# A nanobody against a DUF1871 domain protein from Lottiidibacillus patelloidae

The binder covers two loop-rich stretches of the target, a DUF1871 domain-containing protein from Lottiidibacillus patelloidae, along with the adjoining ends of helices. This surface mixes aromatic rings, acidic side chains and exposed backbone.

Target sequence: MTIKWREERMRQLNEKILKIIHEWDPYRTEQFSNDAEAADVIQLVHSGLNIEKLSVEIKKVYDHSFEGDLPLSKCRNLAEKVHELFMNSSC

Starting nanobody: QVQLVESGGGLVQAGDSLRLACAASGIIFSEVTMGWFRQAPGKEREYIARITKRKGLAYYADSVKGRYTISRDNAKNTAYLQMNSLKPEDTANYYCAALLIRRDDDDVSTTDYWGQGTQVTVSS

The two are predicted to dock like this:
């Protein structure tokens, strides 16, 4: 009972984070999937990083996956949203 | 003018393999991410795989993971899709695409280019 309740809360949180990541779409490429990157970002959110460190790690994920140079300011915008959501759910 | 021309499609039997090629012209091939997509009749276009421009890192949709391999040959300006253990459900028009990403200050722009498609039909 308690384990199922925690699993359901975790699933709902991750679904909300995933929606934010997909709407963020920094390269505006709806056709090219971001699923692998989204999974990595969700793990980073749960690792307890502050917003600044989370921004840097998000940039690393996307720069690796697309061999690009994603502006840190865009990564910070995502980090702020998903961090706030995570902190609110941890209460 | 950028052109992507797919080839290698055809009619095969379940369990067979096929190799698709996508020849690119009019673009600096080493600057684009390459991808493969498919569209079955009556369905939306489905992402299959992509491969990064220089390091050649490959990413796959769950529906084809383990059966398909994307590769590229930058000297020949060509991307490939090796399809193994084909199923009737893999029947579709297969498209290659190229993604050009540019950064300007704190903004990012993308341009995508598409081929005309090559038909793959898998009979049981």
């Amino acid at each position: 009972m308690t384990i199922k309740w925690r699993e359901e809360r975790m699933r709902q949180l991750n679904e909300k984070i995933l929606k934010i990541i997909h709407e963020w779409d920094p390269y505006r490429t709806e056709q090219f999937s971001n699923d692998a990157e989204a999974a990595d970002v969700i793990q980073l959110v749960h690792s307890g990083l502050n917003i600044e460190k989370l921004s840097v790690e998000i940039k690393k994920v996307y720069d690796h996956s697309f061999e690009g140079d994603l502006p840190l300011s865009k990564c910070r915008n995502l980090a702020e949203k998903v961090h706030e959501l995570f902190m609110n759910s941890s209460c | 003018q950028v052109q992507l021309v797919e080839s290698g499609g055809g009619l095969v039997q379940a369990g067979d393999s096929l190799r698709l090629a996508c020849a690119a012209s009019g673009i600096i091939f080493s600057e684009v991410t390459m991808g493969w997509f498919r569209q079955a009749p009556g369905k939306e276009r489905e992402y299959i795989a992509r491969i990064t421009k220089r390091k050649g890192l490959a990413y796959y949709a769950d529906s084809v993971k383990g059966r398909y391999t994307i590769s590229r040959d930058n000297a020949k300006n060509t991307a490939y899709l090796q399809m193994n253990s084909l199923k009737p459900e893999d029947t579709a028009n297969y498209y290659c695409a190229a993604l050009l990403i540019r950064r300007d200050d704190d903004d990012v722009s993308t341009t995508d280019y598409w081929g005309q498609g090559t038909q793959v039909t898998v009979s049981s």

Structures and outcomes here are all computed, with a predicted interface score, rather than an experiment, deciding each comparison. Numbering is sequential along each chain and follows no antibody scheme. Residues belong to the binder unless marked as the target's.

At the start, the framework rests against target Q31, F32 and S33, CDR2 gathers around target E67, and CDR3 runs past target Y27 and P71. Each candidate is built on the current lead and compared with it.

## The aromatic patch and the acidic residues beside it

The first candidate is L99→T/T110→I, both in CDR3. L99 packs against target T29, F32 and F66, while T110 hydrogen-bonds to the backbone of target Y27. The modelled interaction gets weaker. T99 retains only target F32, and I110 rests on target Y27 and R28 without the hydrogen bond. Either the reduced aromatic coverage or the missing hydroxyl could be responsible.

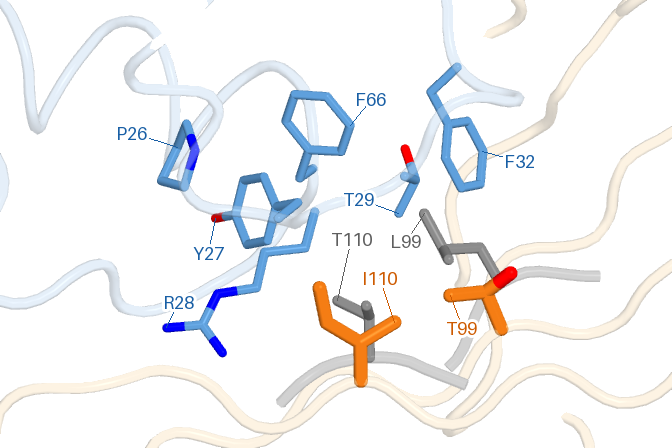
L99→T/T110→I near target Y27, R28, T29, F32 and F66, with old side chains gray, new ones orange and target residues blue. Each close-up shows one of several predicted models, with close polar atoms joined by dashes; the discussion ignores those that don't recur across predictions.

R50→I changes a CDR2 arginine that lies against target F32 and F66 and forms a salt bridge with target E37. This candidate is expected to be a much weaker binder, and no reliable bound arrangement emerges. Isoleucine is shorter and branches close to the backbone, so it may fit poorly against the rings. It also removes the charge, and this comparison cannot separate the two effects.

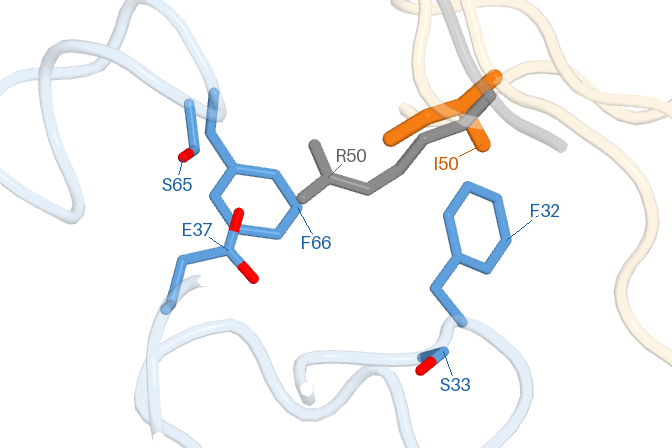
R50→I beside target F32, E37 and F66.

In R54→P/R103→L, the CDR2 residue R54 bonds through its backbone to target E67. R103, in CDR3, makes a salt bridge and a hydrogen bond with target D69 and touches target P71. The pair is far inferior by the score, with no dependable placement on the target. Proline lacks a backbone NH and leucine cannot pair with an acid, so both are plausible causes.

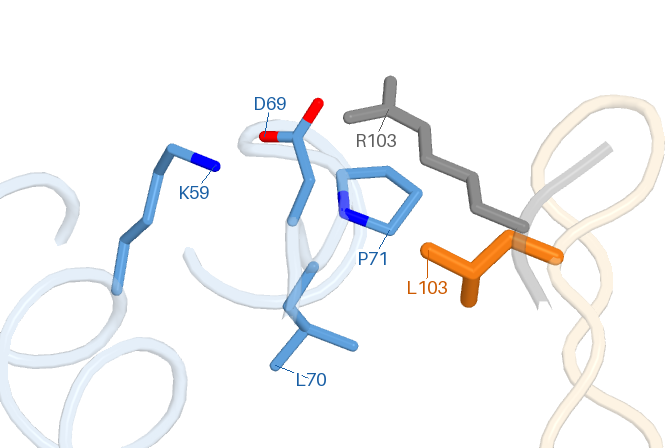
R103→L near target K59, D69 and P71.

L57→Y/D105→E alters a CDR2 leucine resting on target H64 and a CDR3 aspartate that only grazes target P71. Predicted binding is essentially unchanged, and the starting design remains the current lead. Y57 still meets target H64, which gains a hydrogen bond from Y59, while E105 stays peripheral. These edge positions seem to have room for larger side chains without profiting from them.

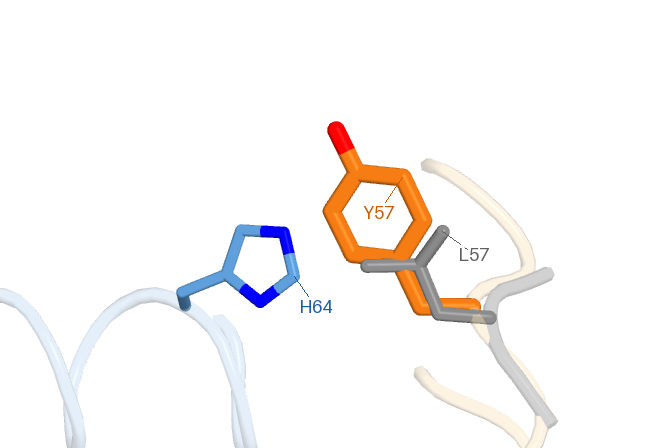
L57→Y next to target H64.

## CDR2 and CDR1 around target F66 and E67

K55→L/I101→K exchanges charge and hydrophobicity between two loops. K55 in CDR2 lies against target E67 and bonds to it through the backbone, and I101 in CDR3 contacts target Y27 and F66. The modelled interaction becomes much weaker, and the complex cannot be predicted with confidence. A lysine between aromatic rings may be costly to bury, though removing a positive charge near target E67 could also contribute.

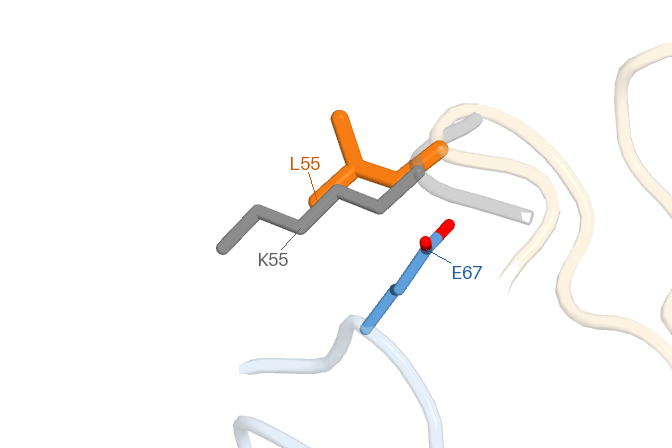
K55→L alongside target E67.

M34→W/K55→Y takes the same lysine off target E67 and enlarges a CDR1 methionine that scarcely reaches target F32. The result is inferior by the score. Y55 keeps the backbone bond and the packing, and W34 remains marginal, so the contacts do not explain the decline. Lost charge attraction or crowding within the nanobody are possibilities.

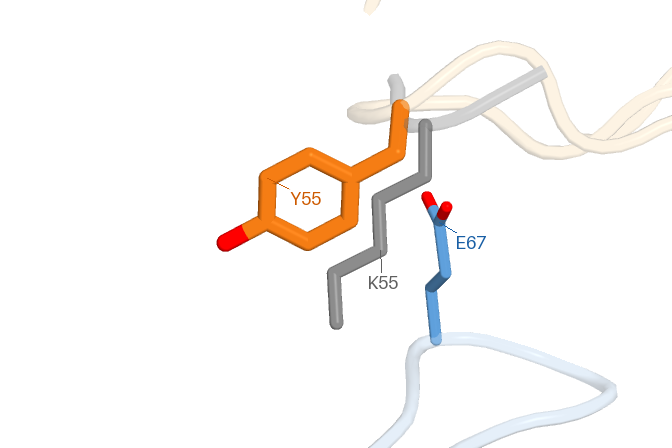
K55→Y alongside target E67.

The next candidate, R54→I/T110→F, replaces residues that hydrogen-bond to target E67 and the Y27 backbone, respectively. Weaker binding is predicted. I54 preserves its backbone bond and adds packing on target E67. F110 lies against target Y27 and T29 but makes no hydrogen bond, and L99 loses touch with target T29. The ring may displace a useful neighbor, although the lost charge at 54 is another suspect.

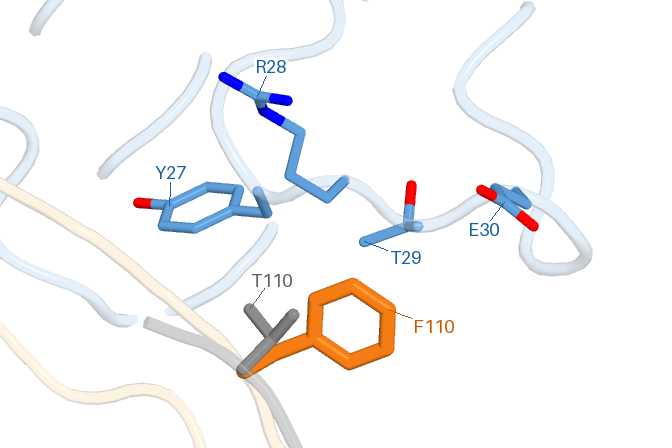
T110→F near target Y27, R28 and T29.

T33→N/D112→E involves two residues with little role so far: T33 in CDR1 brushes target F32 and F66, and D112 in CDR3 has no consistent contact. The modelled interaction gets stronger, and this candidate becomes the current lead. N33 hydrogen-bonds to the backbone of target F66, E112 reaches target F32, and V108 picks up target L70. Slightly longer side chains apparently close gaps, but the credit cannot be divided between them.

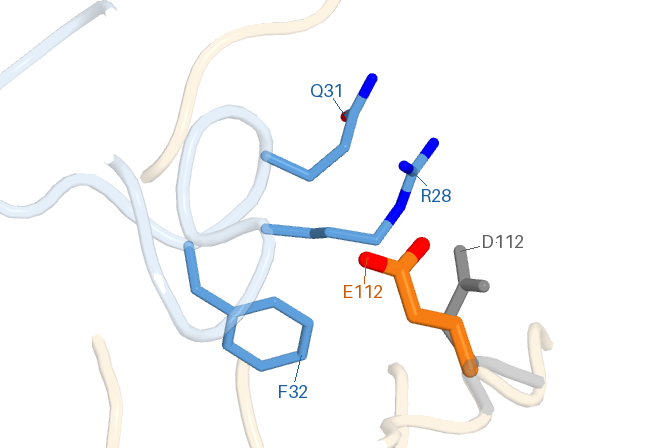
D112→E near target R28, Q31 and F32.

N33→F/R54→G replaces the asparagine bonded to the target F66 backbone and the arginine whose backbone bonds to target E67. The candidate is expected to be a weaker binder. G54 keeps its bond. F33 packs on target F66 without a hydrogen bond, while R50 loses its contact with that ring and K53 its bond to the target E67 backbone. Bulk at 33 may disturb CDR2, as may the flexibility of glycine.

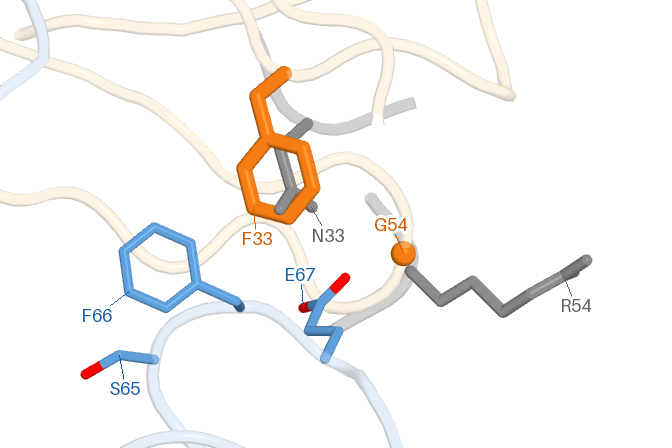
N33→F/R54→G beside target S65, F66 and E67.

T52→S removes a methyl group from a CDR2 residue that both touches and hydrogen-bonds to target E67. This single replacement is superior by the score and joins the current lead. Serine makes the same contacts, so they leave the gain unexplained. Perhaps the smaller side chain lets the hydroxyl settle more comfortably against the acid.

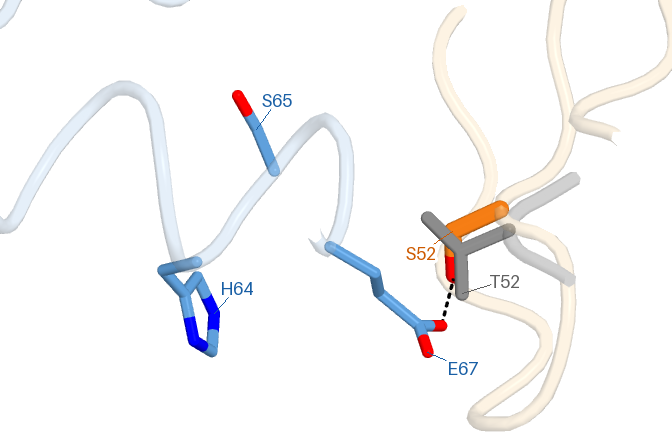
T52→S near target H64, S65 and E67.

## CDR3 along target Y27

I101→L/T110→S makes two conservative changes in CDR3, where I101 touches target Y27 and F66, and T110 lies against target Y27 and bonds to its backbone. Predicted binding strengthens, and both replacements pass into the current lead. L101 retains both rings. S110 keeps the hydrogen bond and adds a backbone-to-backbone bond with target Y27, while D106 and V108 gain target P71 and K74, respectively. Each replacement removes a branch near the backbone, which may let the loop sit closer.

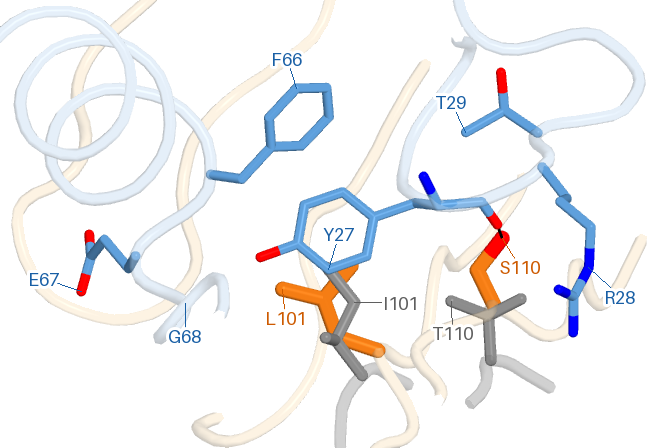
I101→L/T110→S near target Y27, R28, T29 and F66.

L101→W/S109→P changes that leucine on target Y27 and F66, together with a CDR3 serine that skims target Y27 and R28. Here the modelled interaction weakens. W101 keeps target Y27 but trades F66 for E67 and G68, and P109 makes no lasting contact. S110 loses its backbone-to-backbone bond, suggesting that the large ring, the rigid proline or both shift the loop.

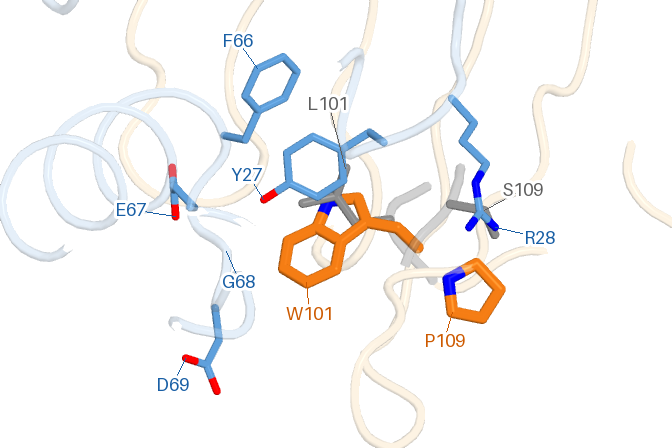
L101→W/S109→P near target Y27, R28, F66, E67 and G68.

## The surroundings of target F32

R50→M replaces the arginine that now touches target F32 and F66, bonds to the target S33 backbone and pairs with target E37. The score stays about level, and the current lead keeps arginine. Methionine preserves the contacts with both rings and gives up the polar ones. Set beside the isoleucine result, this suggests that a long, flexible side chain matters more than the salt bridge, although the two were tested on different leads.

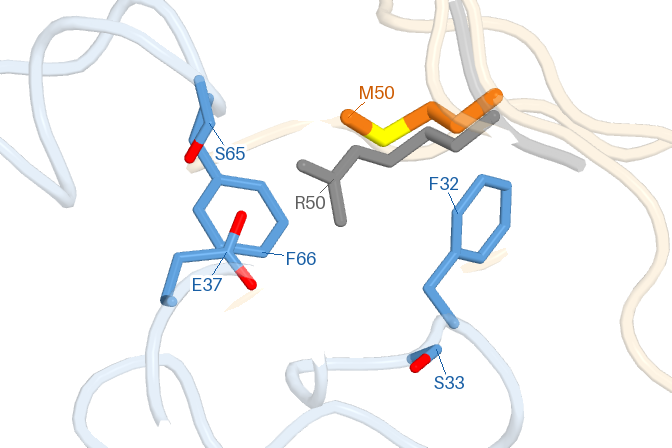
R50→M beside target F32, S33, E37 and F66.

A97→L/S109→Q enlarges two CDR3 residues: A97, which sits against target F32, and S109, at the fringe of target Y27 and R28. The candidate is inferior by the score. Neither new side chain holds a contact, and the backbone-to-backbone bond between S110 and target Y27 disappears again. Leucine may be too large for the alanine's space, or changing S109 may unsettle the loop.

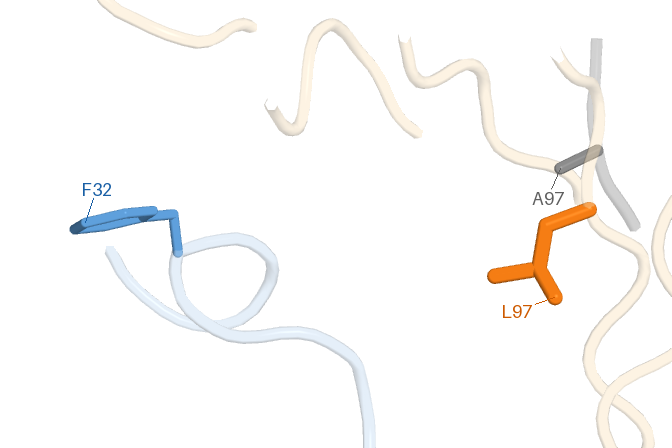
A97→L next to target F32.

R50→N/K53→I alters the arginine spanning target F32, F66 and E37, and a CDR2 lysine that lies on target E67 and bonds to its backbone. A far weaker binder is expected, with no trustworthy model of the complex. Asparagine is probably too short and polar to cover the rings as arginine and methionine do, but losing K53 may matter as well.

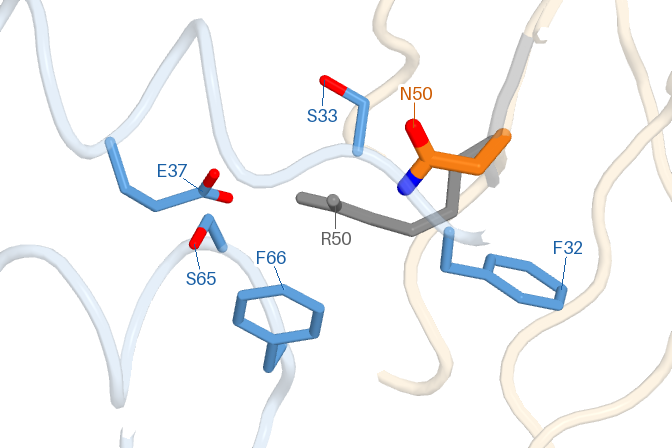
R50→N, with the variant laid onto the earlier design's pose, beside target F32, E37 and F66.

## Target P71 and the Y27 backbone

M34→V/D106→L changes the CDR1 methionine at the margin of target F32 and a CDR3 aspartate resting on target P71. The modelled interaction holds steady, and neither replacement is kept. V34 is still marginal and L106 still touches the proline. That contact seems to accept either a charged or a nonpolar partner.

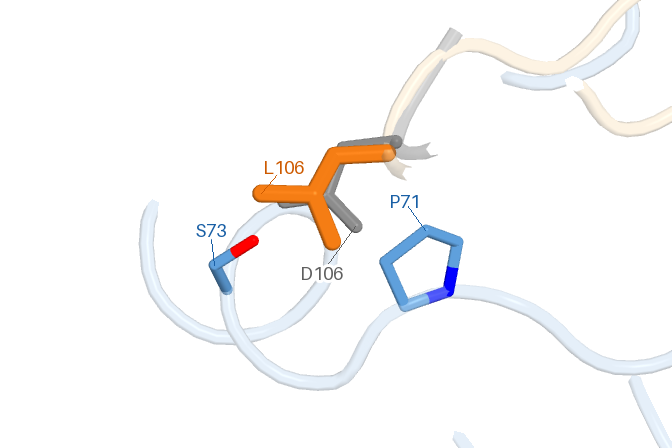
D106→L near target P71 and S73.

S110→V replaces the CDR3 serine that engages the target Y27 backbone through both side chain and main chain. Predicted binding becomes much weaker. V110 touches target T29 but makes neither bond, and D106 and V108 lose target P71 and K74. This single replacement supports the inference from isoleucine and phenylalanine that a small hydroxyl side chain here anchors CDR3.

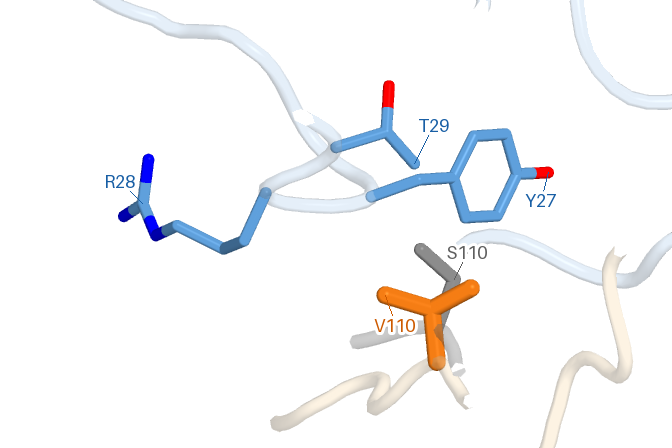
S110→V near target Y27, R28 and T29.

## What the target wants from a binder

The best design carries T33→N/T52→S/I101→L/T110→S/D112→E. It is far superior to the start by the score, and its interface is predicted with confidence.

Final nanobody: QVQLVESGGGLVQAGDSLRLACAASGIIFSEVNMGWFRQAPGKEREYIARISKRKGLAYYADSVKGRYTISRDNAKNTAYLQMNSLKPEDTANYYCAALLLRRDDDDVSSTEYWGQGTQVTVSS

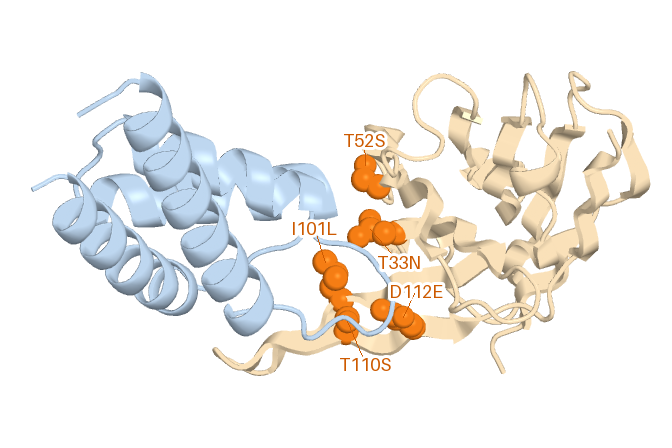
The whole final complex, with the target pale blue, the binder pale orange and side chains that differ from the start as orange spheres.

The predictions favor nonpolar cover of moderate size over target Y27, F32 and F66. Leucines at 99 and 101 and alanine at 97 provide it, along with a long, flexible residue at 50, either arginine or methionine. Framework F37, Y47 and W114 flank target Q31 to S33 but remain untested.

Around this patch, the models prefer compact polar groups: serine at 110 for the target Y27 backbone, serine at 52 for target E67, and asparagine at 33 for the target F66 backbone. The last arrives together with E112, which in the final model lies along target E30 to F32 and bonds to their backbone. K53, R54 and K55 near target E67, and R103 on target D69, are worth retaining, although each is only tested in a pair. Positions 57, 105 and 106 appear tolerant.

The predictions argue most directly against nonpolar residues at 110 and isoleucine at 50. With less certainty, they also disfavor bulk at 33, 97 or 101, charge at 101, proline at 54, and replacing S109.